# Nanobody variants against an insect ubiquitin-like protein

The target was a ubiquitin-like domain-containing protein from Endopterygota.

Target sequence: MSDEKKGESEHINLKVLGQDNAIVQFKIKKHTPLRKLMNAYCDRAGLSMQVVRFRFDGQPINENDTPTSLEMEEGDTIEVYQQQTGGVSLV

Starting nanobody, numbered sequentially along the chain: QVQLQESGGGLVQPGGSLRLSCAASGFTFSYYSMSWVRQAPGEGREWVSRITAFGNVRYYADSVKGRFTIARDNVKNTLYLLMDSLKSDDTAVYYCARPENPYLVDDAKEYWGQGTQVTVSS

A model of the two together, with the target as the first chain:
Amino acid sequence: MSDEKKGESEHINLKVLGQDNAIVQFKIKKHTPLRKLMNAYCDRAGLSMQVVRFRFDGQPINENDTPTSLEMEEGDTIEVYQQQTGGVSLV
Amino acid sequence: QVQLQESGGGLVQPGGSLRLSCAASGFTFSYYSMSWVRQAPGEGREWVSRITAFGNVRYYADSVKGRFTIARDNVKNTLYLLMDSLKSDDTAVYYCARPENPYLVDDAKEYWGQGTQVTVSS
């Protein structure tokens, strides 16, 4: 019961692949909502959560999904797609 | 070895302007979003502003929106806070802050600089 909340063994590393083919790697606990990872990525990449979408295995990631709920494994890749708004959406 | 050194504070009259600088060293500055936080005497820390690593998205606390501008120069490794229309309520020590590990999603720890005093005399 108390053993599930401990440390480093509960983390996995996930890659985030942008449309520019850049990869950024994050470490996240298996039960943490992926929304937190998406926010961290957007802060690094200079993106707004409102103009991007995240997918795993081709499926949209919902804000409350976790690495465990999506059965992610160490080193798995999340793909980022930016909504095209007819202009310079990345600025 | 992470070093953040704030400067540019001082005494200014209400309605005046200041530009704060934060010189960063000991890490790759362009990899990190950066923040300004302030602490008034006898009060807790108040977040002021944040800028993304590339500098193209900026966020502000409601108390400073429209008056303060955050900026960064990733070539000079420097963070700025341009403060206009200063009020007595803006009197505080201002710190720049960097996430300790932005790639560890479950941790909110930050490095702070030494701080620079801003005093708005009323």
């Amino acid at each position: 019961m108390s053993d599930e909340k401990k440390g480093e063994s509960e983390h996995i590393n996930l890659k985030v692949l942008g449309q520019d083919n850049a990869i950024v790697q994050f470490k996240i606990k298996k039960h943490t909502p992926l929304r937190k990872l998406m926010n961290a990525y957007c802060d690094r990449a200079g993106l707004s959560m409102q103009v991007v979408r995240f997918r795993f295995d081709g499926q949209p990631i919902n804000e409350n999904d976790t690495p465990t709920s999506l059965e992610m494994e160490e080193g798995d890749t999340i793909e980022v797609y930016q909504q095209q708004t007819g202009g310079v959406s990345l600025v | 070895q992470v070093q953040l050194q704030e400067s540019g504070g001082g005494l200014v009259q209400p309605g005046g302007s200041l530009r704060l600088s934060c010189a960063a060293s000991g890490f790759t500055f362009s990899y990190y979003s950066m923040s300004w936080v302030r602490q008034a005497p006898g009060e807790g820390r108040e977040w002021v502003s944040r800028i993304t690593a590339f500098g193209n998205v900026r966020y502000y606390a409601d108390s400073v929106k429209g008056r303060f501008t955050i900026a960064r120069d990733n070539v000079k490794n420097t963070l700025y806070l341009l403060m206009d229309s200063l009020k007595s309520d803006d009197t505080a020590v201002y710190y720049c802050a960097r996430p300790e590990n932005p790639y560890l999603v479950d941790d909110a720890k930050e490095y702070w600089g030494q701080g620079t005093q801003v005093t708005v005399s009323s």

All structures here were computed models of target and binder, and all outcomes were predictions rather than measurements.

## Trial 1: Arg50Gln and Asp106Gly

With Arg50Gln and Asp106Gly on the binder, predicted binding went down relative to the starting design. Arg50, in CDR2, had formed a salt bridge with target Asp43. Asp106, in CDR3, had hydrogen-bonded to target Thr32 and the backbone of Lys29. Glutamine lacks the charge and glycine has no side chain, so either loss could have mattered, but the variant could not be placed reliably on the target.

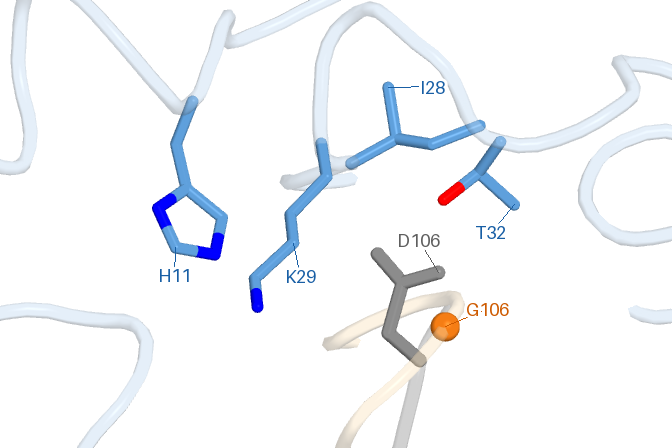
Asp106Gly, with the old residue in gray, the new one in orange and target His11, Ile28, Lys29 and Thr32 in blue. Here and below, any dashes link polar atoms that lie close in one sampled model; the description keeps to bonds found in a majority of the models.

## Trial 2: Asn56Gly and Tyr103Ala

For the starting binder, Asn56Gly and Tyr103Ala were predicted to hinder binding. Asn56, in CDR2, had hydrogen-bonded to the backbone of target Gly46. Tyr103, in CDR3, had rested against target Val24, Phe26 and Arg44, also hydrogen-bonding to the arginine. Smaller residues probably gave up these contacts, although the modeled complex was too uncertain to confirm it.

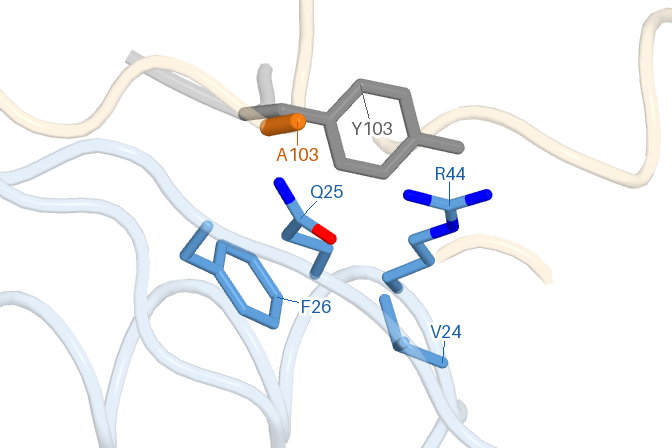
Tyr103Ala beside target Val24, Gln25, Phe26 and Arg44.

## Trial 3: Leu104Asp

Leu104Asp, placed in the starting design, gave a large favorable shift in predicted binding. Leucine at this CDR3 position had simply leaned on target Lys27. Aspartate kept that contact and added a salt bridge to the lysine. The two side chains are similar in shape, so the complementary charge was the likely source of the gain. This variant became the best design so far.

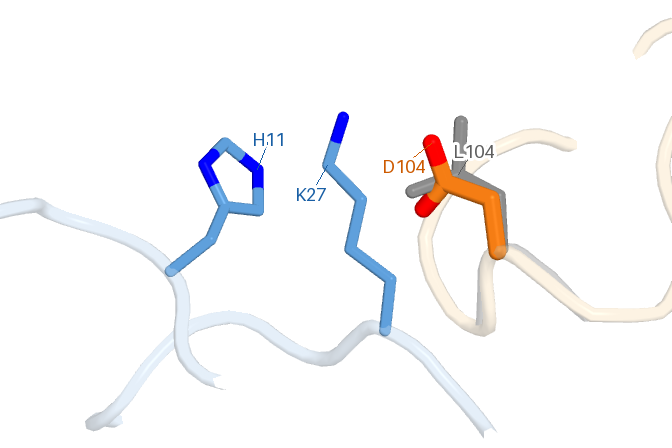
Leu104Asp with target His11 and Lys27.

## Trial 4: Phe54Leu and Asp106Gln

The binder bearing Phe54Leu and Asp106Gln was predicted to engage the target far less tightly than the best design so far. Phe54, in CDR2, had lain against target Ala45 and Gly46. Glutamine, longer than aspartate and uncharged, may have fitted poorly beside target Lys29 and Thr32. Without a dependable structure, the cause remained open.

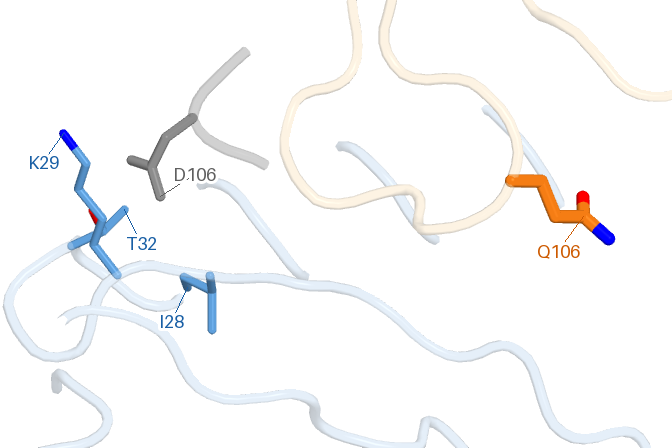
Asp106Gln overlaid on the earlier design's pose, near target Ile28, Lys29 and Thr32.

## Trial 5: Ser33Ala and Tyr103Met

With Ser33Ala and Tyr103Met on the binder, predicted binding went up, and both mutations were carried forward. Ala33, in CDR1, touched target Asp43 as serine had. Met103 lost tyrosine's hydrogen bond to target Arg44 but packed against Val24, Phe26 and Arg44, and it kept the backbone hydrogen bond with Lys27. Elsewhere, binder Arg50 gained packing against target Asp43, while binder Tyr31 eased away from target Arg44. A closer fit around Asp43 may have helped, but neither mutation was tested alone.

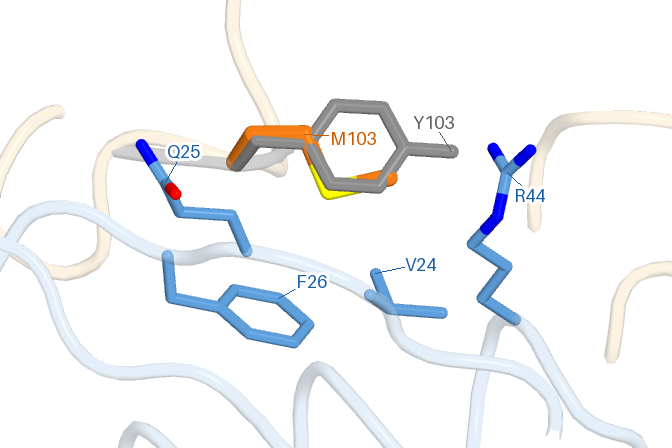
Tyr103Met beside target Val24, Gln25, Phe26 and Arg44.

## Trial 6: Tyr31Asp and Val105Asn

Tyr31Asp and Val105Asn were predicted to hinder binding severely. Tyr31, in CDR1, had only grazed target Arg44, whereas Val105, in CDR3, had nestled among target Phe26, Ile28, Lys36 and Leu37. Burying a polar amide in that largely hydrophobic patch would be costly. That was a plausible cause, though no trustworthy complex emerged to check it against.

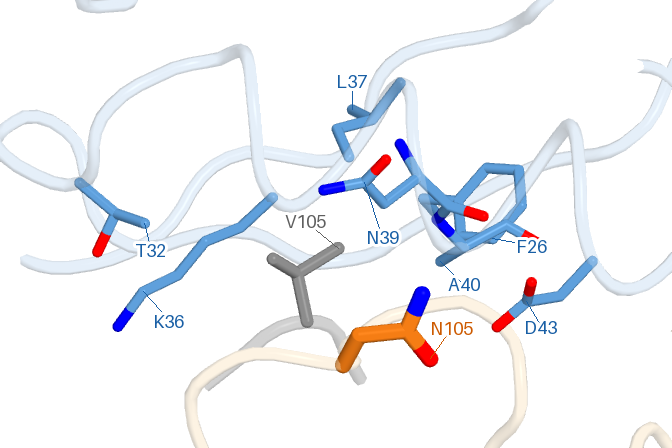
Val105Asn overlaid on the earlier design's pose, among target residues including Phe26, Lys36, Leu37 and Ala40.

## Trial 7: Ala33Ser and Met103Arg

Ala33Ser and Met103Arg, placed in the best design so far, shifted predicted binding unfavorably. Ser33 still touched target Asp43. Arg103 retained contact with target Val24 and the backbone bond to Lys27, but it stopped packing against Phe26 and Arg44 and brought a positive charge close to the latter. Repulsion and lost packing probably both contributed.

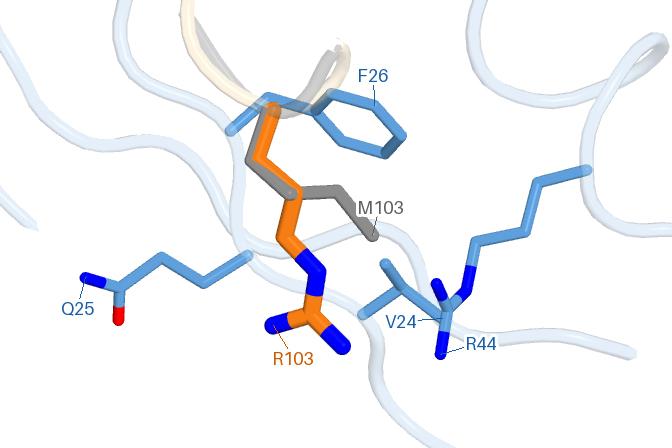
Met103Arg beside target Val24, Gln25, Phe26 and Arg44.

## Trial 8: Val57Asn

The binder bearing Val57Asn was predicted to hold the target much less tightly than the best design so far. Val57, in CDR2, had sat against target Ser48, while asparagine only skimmed Leu47 and Ser48. This single mutation suggested that the target loop there was better served by a compact nonpolar side chain than by an amide that prefers water.

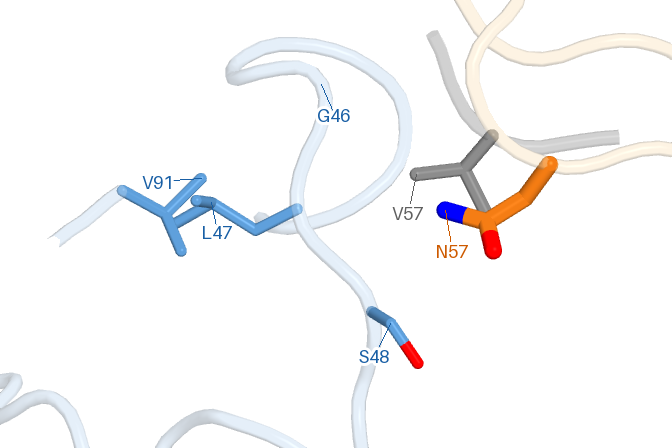
Val57Asn with target Gly46, Leu47, Ser48 and Val91.

## Trial 9: Ala33Ser and Val57Lys

With Ala33Ser and Val57Lys on the binder, computed binding fell sharply. Lys57 found no stable partner, and Ser33 hardly reached target Asp43. Neighboring binder residues suffered too: Arg50 lost its packing against target Asp43, Ala53 its packing against target Arg44, and Asn56 its hydrogen bond to target Gly46. The long, charged lysine may have loosened CDR2 as a whole.

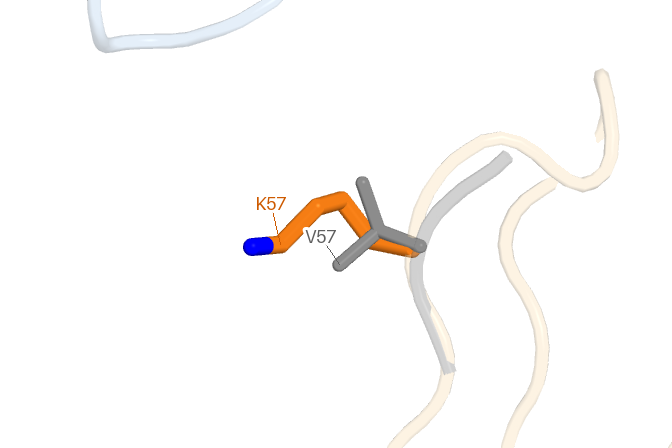
Val57Lys, with the old binder overlaid on the new pose and no target residue near enough to draw.

## Trial 10: Arg50Gly and Thr52Leu

For this binder, Arg50Gly and Thr52Leu greatly hindered predicted binding. Both original CDR2 residues had pressed against target Asp43. Glycine could not supply arginine's salt bridge, and leucine may have been too bulky for threonine's place. These remained inferences, because the variant's position on the target was uncertain.

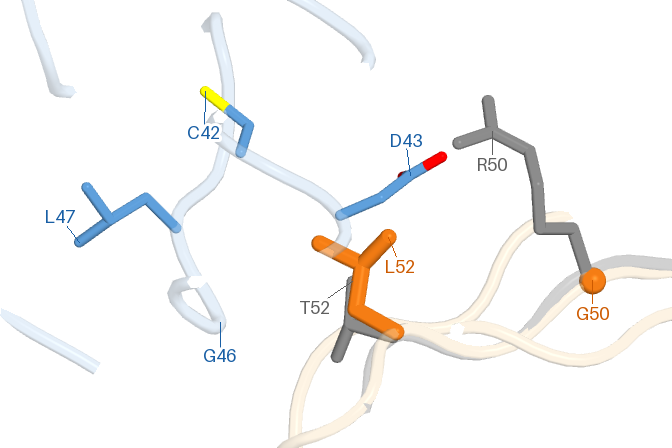
Thr52Leu and Arg50Gly overlaid on the earlier design's pose, with target Cys42, Asp43, Gly46 and Leu47.

## Trial 11: Ala33Leu and Tyr59Leu

Introducing Ala33Leu and Tyr59Leu into the best design so far caused a large unfavorable shift in predicted binding. Ala33 had fitted against target Asp43, while Tyr59, in CDR2, had only brushed target Asp43, Leu47 and Ser48. Leucine at position 33 might have crowded the aspartate, but there was no reliable model to show this.

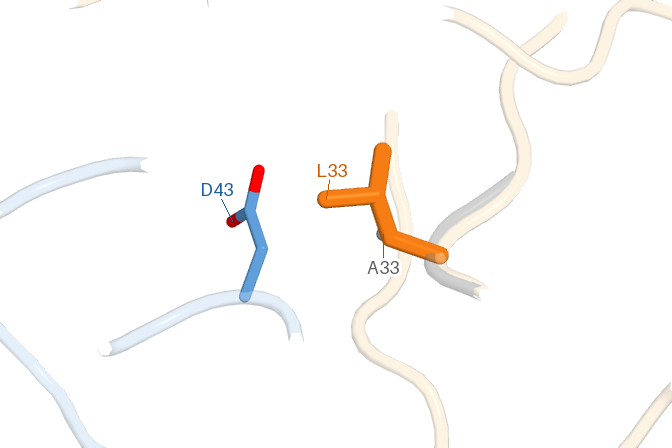
Ala33Leu overlaid on the earlier design's pose, next to target Asp43.

## Trial 12: Phe54Met and Val57Thr

The binder bearing Phe54Met and Val57Thr was expected to engage the target less tightly than the best design so far. At position 54, contact moved from target Ala45 to Gly46. Thr57 made only glancing contact with target Leu47 and Ser48. Threonine resembles valine with a hydroxyl replacing a methyl, so the result again hinted that polarity was unwelcome at 57, although Met54 could have shared the blame.

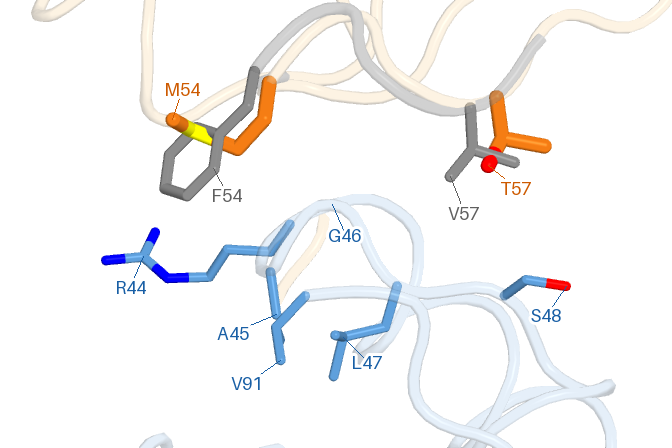
Phe54Met and Val57Thr with target residues including Ala45, Gly46, Leu47 and Ser48.

## Trial 13: Asp106Ile

With Asp106Ile alone, predicted binding dropped far below that of the best design so far. Isoleucine's side chain cannot make the hydrogen bonds that aspartate had made to target Thr32 and the Lys29 backbone. The new complex was poorly defined, but the outcome suggested that hydrophobic bulk could not replace a short polar anchor here.

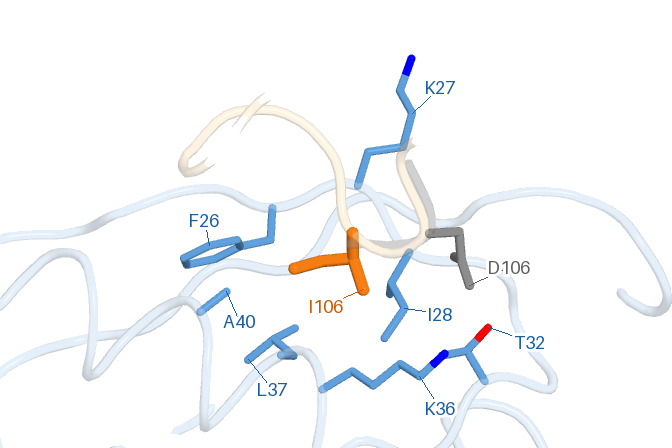
Asp106Ile with target residues including Phe26, Ile28, Thr32 and Lys36.

## Trial 14: Phe54Asn and Met103Tyr

Phe54Asn and Met103Tyr were predicted to help binding, and both were kept in the best design so far. Asn54 touched target Gly46, where phenylalanine had touched Ala45. The restored Tyr103 hydrogen-bonded to target Arg44 while covering Val24 and Phe26. Binder Tyr31 regained its packing against target Arg44 and binder Val57 reached target Leu47, although binder Asn56 lost its contacts with target Gly46. The gain could have come from the tyrosine, a resettled CDR2, or both.

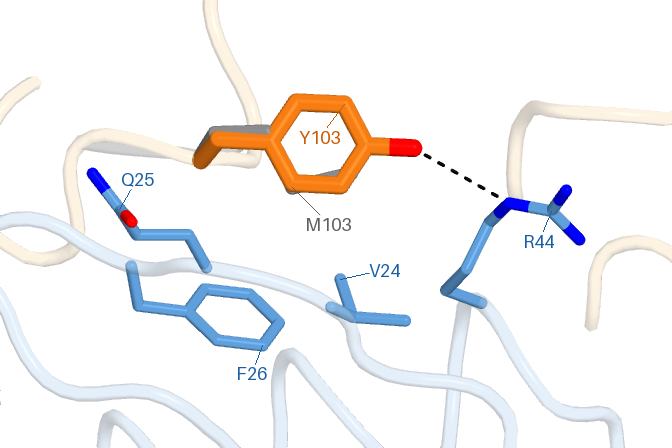
Met103Tyr beside target Val24, Gln25, Phe26 and Arg44.

## Trial 15: Val57Lys and Tyr103Ala

Placed in the best design so far, Val57Lys and Tyr103Ala shifted predicted binding strongly for the worse. Val57 had rested on target Leu47 and Ser48, and Tyr103 on target Val24 and Phe26. No convincing binding geometry was obtained, but the pair probably weakened packing in CDR2 and CDR3 at once.

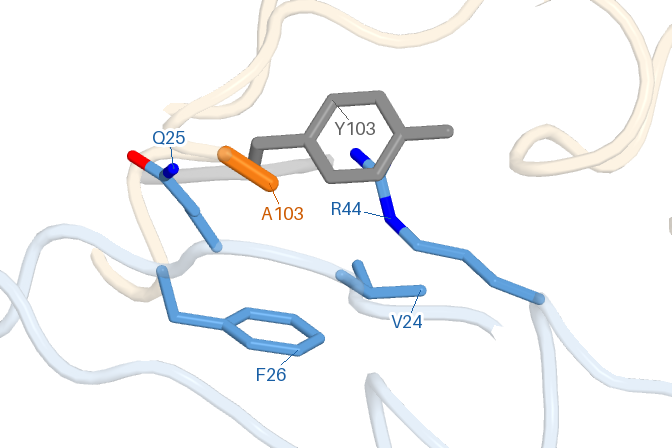
Tyr103Ala with target Val24, Gln25, Phe26 and Arg44.

## Trial 16: Ala33Ser and Val57Lys

The binder bearing Ala33Ser and Val57Lys, now alongside Asn54 and Tyr103, was predicted to engage the target far less tightly. Ser33 and Lys57 scarcely met target Asp43 and Ser48, respectively. Binder Arg50, Thr52 and Ala53 lost packing against target Asp43, Gly46 and Arg44, in that order. A new hydrogen bond from binder Asn54 to the target's Gly46 backbone apparently could not compensate.

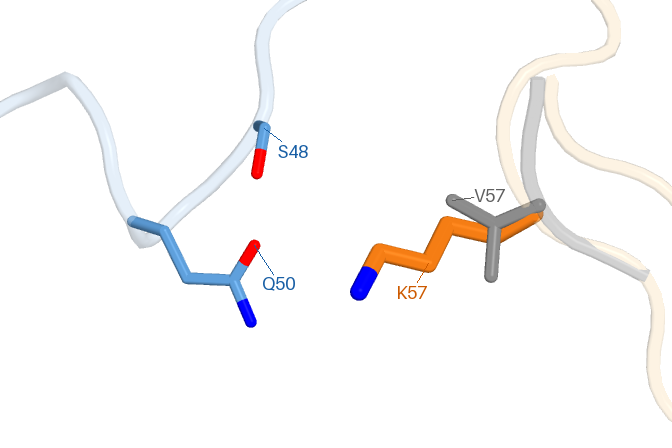
Val57Lys near target Ser48 and Gln50, with the old binder overlaid on the new pose.

## Trial 17: Asp104Pro

With Asp104Pro on the binder, predicted binding went down steeply. The salt bridge and packing with target Lys27 disappeared, leaving proline in faint contact with target Ala40. Binder Tyr103 and Val105 both lost their backbone hydrogen bonds to Lys27, and Tyr103 lost its bond to target Arg44. Proline restricts backbone geometry, so it probably disrupted the pairing of CDR3 with the target strand.

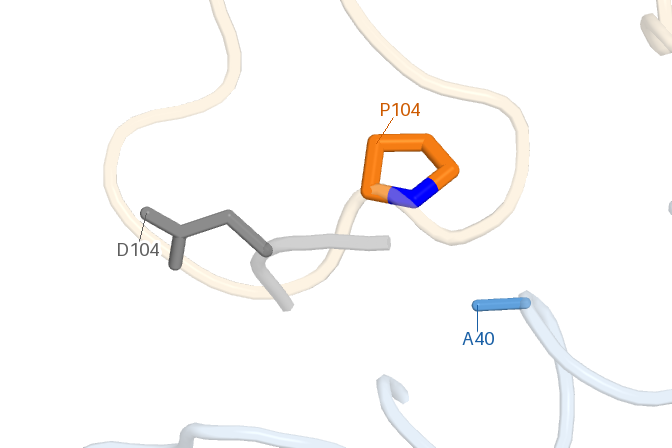
Asp104Pro near target Ala40, with the old binder overlaid on the new pose.

## Trial 18: Tyr103Phe and Asp106Arg

Tyr103Phe and Asp106Arg were predicted to hinder binding greatly. Phenylalanine lacks the hydroxyl with which tyrosine could bond to target Arg44. Arginine put a long, positive side chain where aspartate had engaged target Lys29 and Thr32. Trial 13 made position 106 the stronger suspect, but the uncertain structure could not settle the matter.

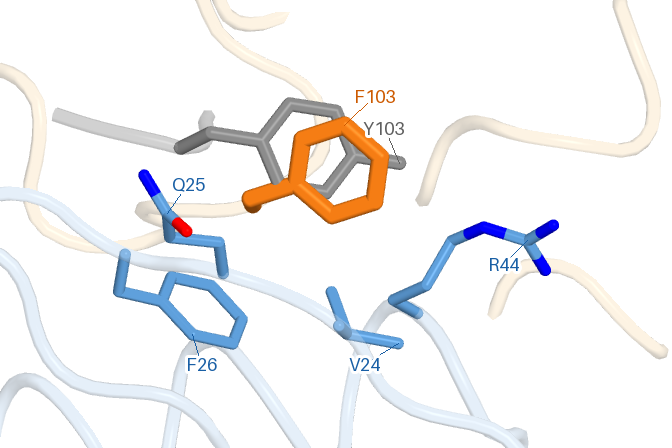
Tyr103Phe overlaid on the earlier design's pose, beside target Val24, Gln25, Phe26 and Arg44.

## Trial 19: Thr52Val and Tyr103Val

Thr52Val and Tyr103Val, placed in the best design so far, left predicted binding about where it was and were not kept. Val52 matched threonine's contacts with target Asp43 and Gly46. Val103 preserved packing against target Phe26 and the backbone bond to Lys27, but lost Val24 and the hydrogen bond to Arg44. Binder Tyr31 also lost its packing against that arginine. Either these contacts were dispensable or Val52 offset their loss.

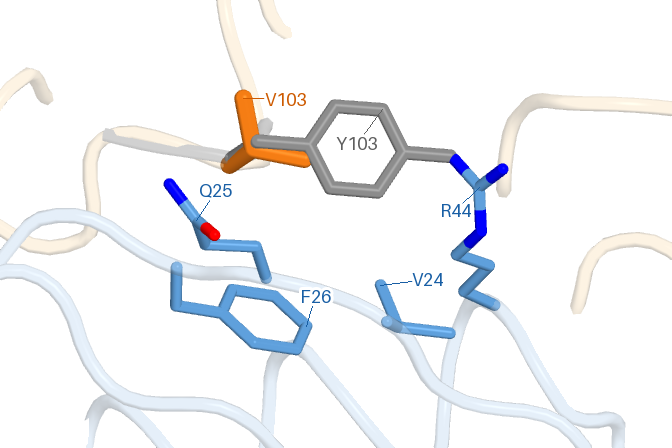
Tyr103Val beside target Val24, Gln25, Phe26 and Arg44.

## The final design and what the target wanted

The best design overall came from trial 14. It differed from the start by Ser33Ala, Phe54Asn and Leu104Asp, and was predicted to bind far better.

Final sequence: QVQLQESGGGLVQPGGSLRLSCAASGFTFSYYAMSWVRQAPGEGREWVSRITANGNVRYYADSVKGRFTIARDNVKNTLYLLMDSLKSDDTAVYYCARPENPYDVDDAKEYWGQGTQVTVSS

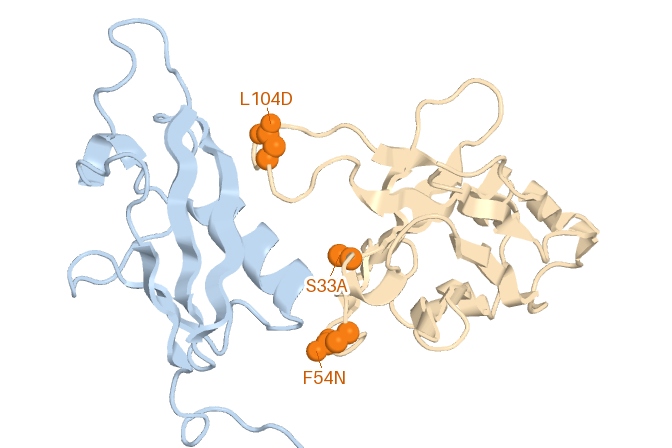
The whole final complex, with the target in pale blue, the binder in pale orange and side chains that differ from the start as orange spheres.

In CDR3, the predictions favored a backbone able to pair with target Lys27 through binder positions 103 and 105. Between them, they favored Asp104, whose charge complemented that lysine. Val105 filled the hydrophobic patch around target Phe26, Ile28 and Leu37, and the short, polar Asp106 anchored the target loop at Lys29 and Thr32. Position 103 was more tolerant, with tyrosine, methionine and valine all packing against target Phe26 in competitive designs.

In CDR1 and CDR2, the predictions favored a positive Arg50 opposite target Asp43, with small neighbors at 33 and 52, although that evidence came from paired mutations, as did the support for Asn54. They more clearly favored a compact, nonpolar Val57 against target Leu47 and Ser48.

The predictions argued most directly against proline at binder position 104, polar or charged side chains at 57, and replacing Asp106. More tentatively, they disfavored bulk at 33 or 52, polarity at 105, and either alanine or a positive charge at 103.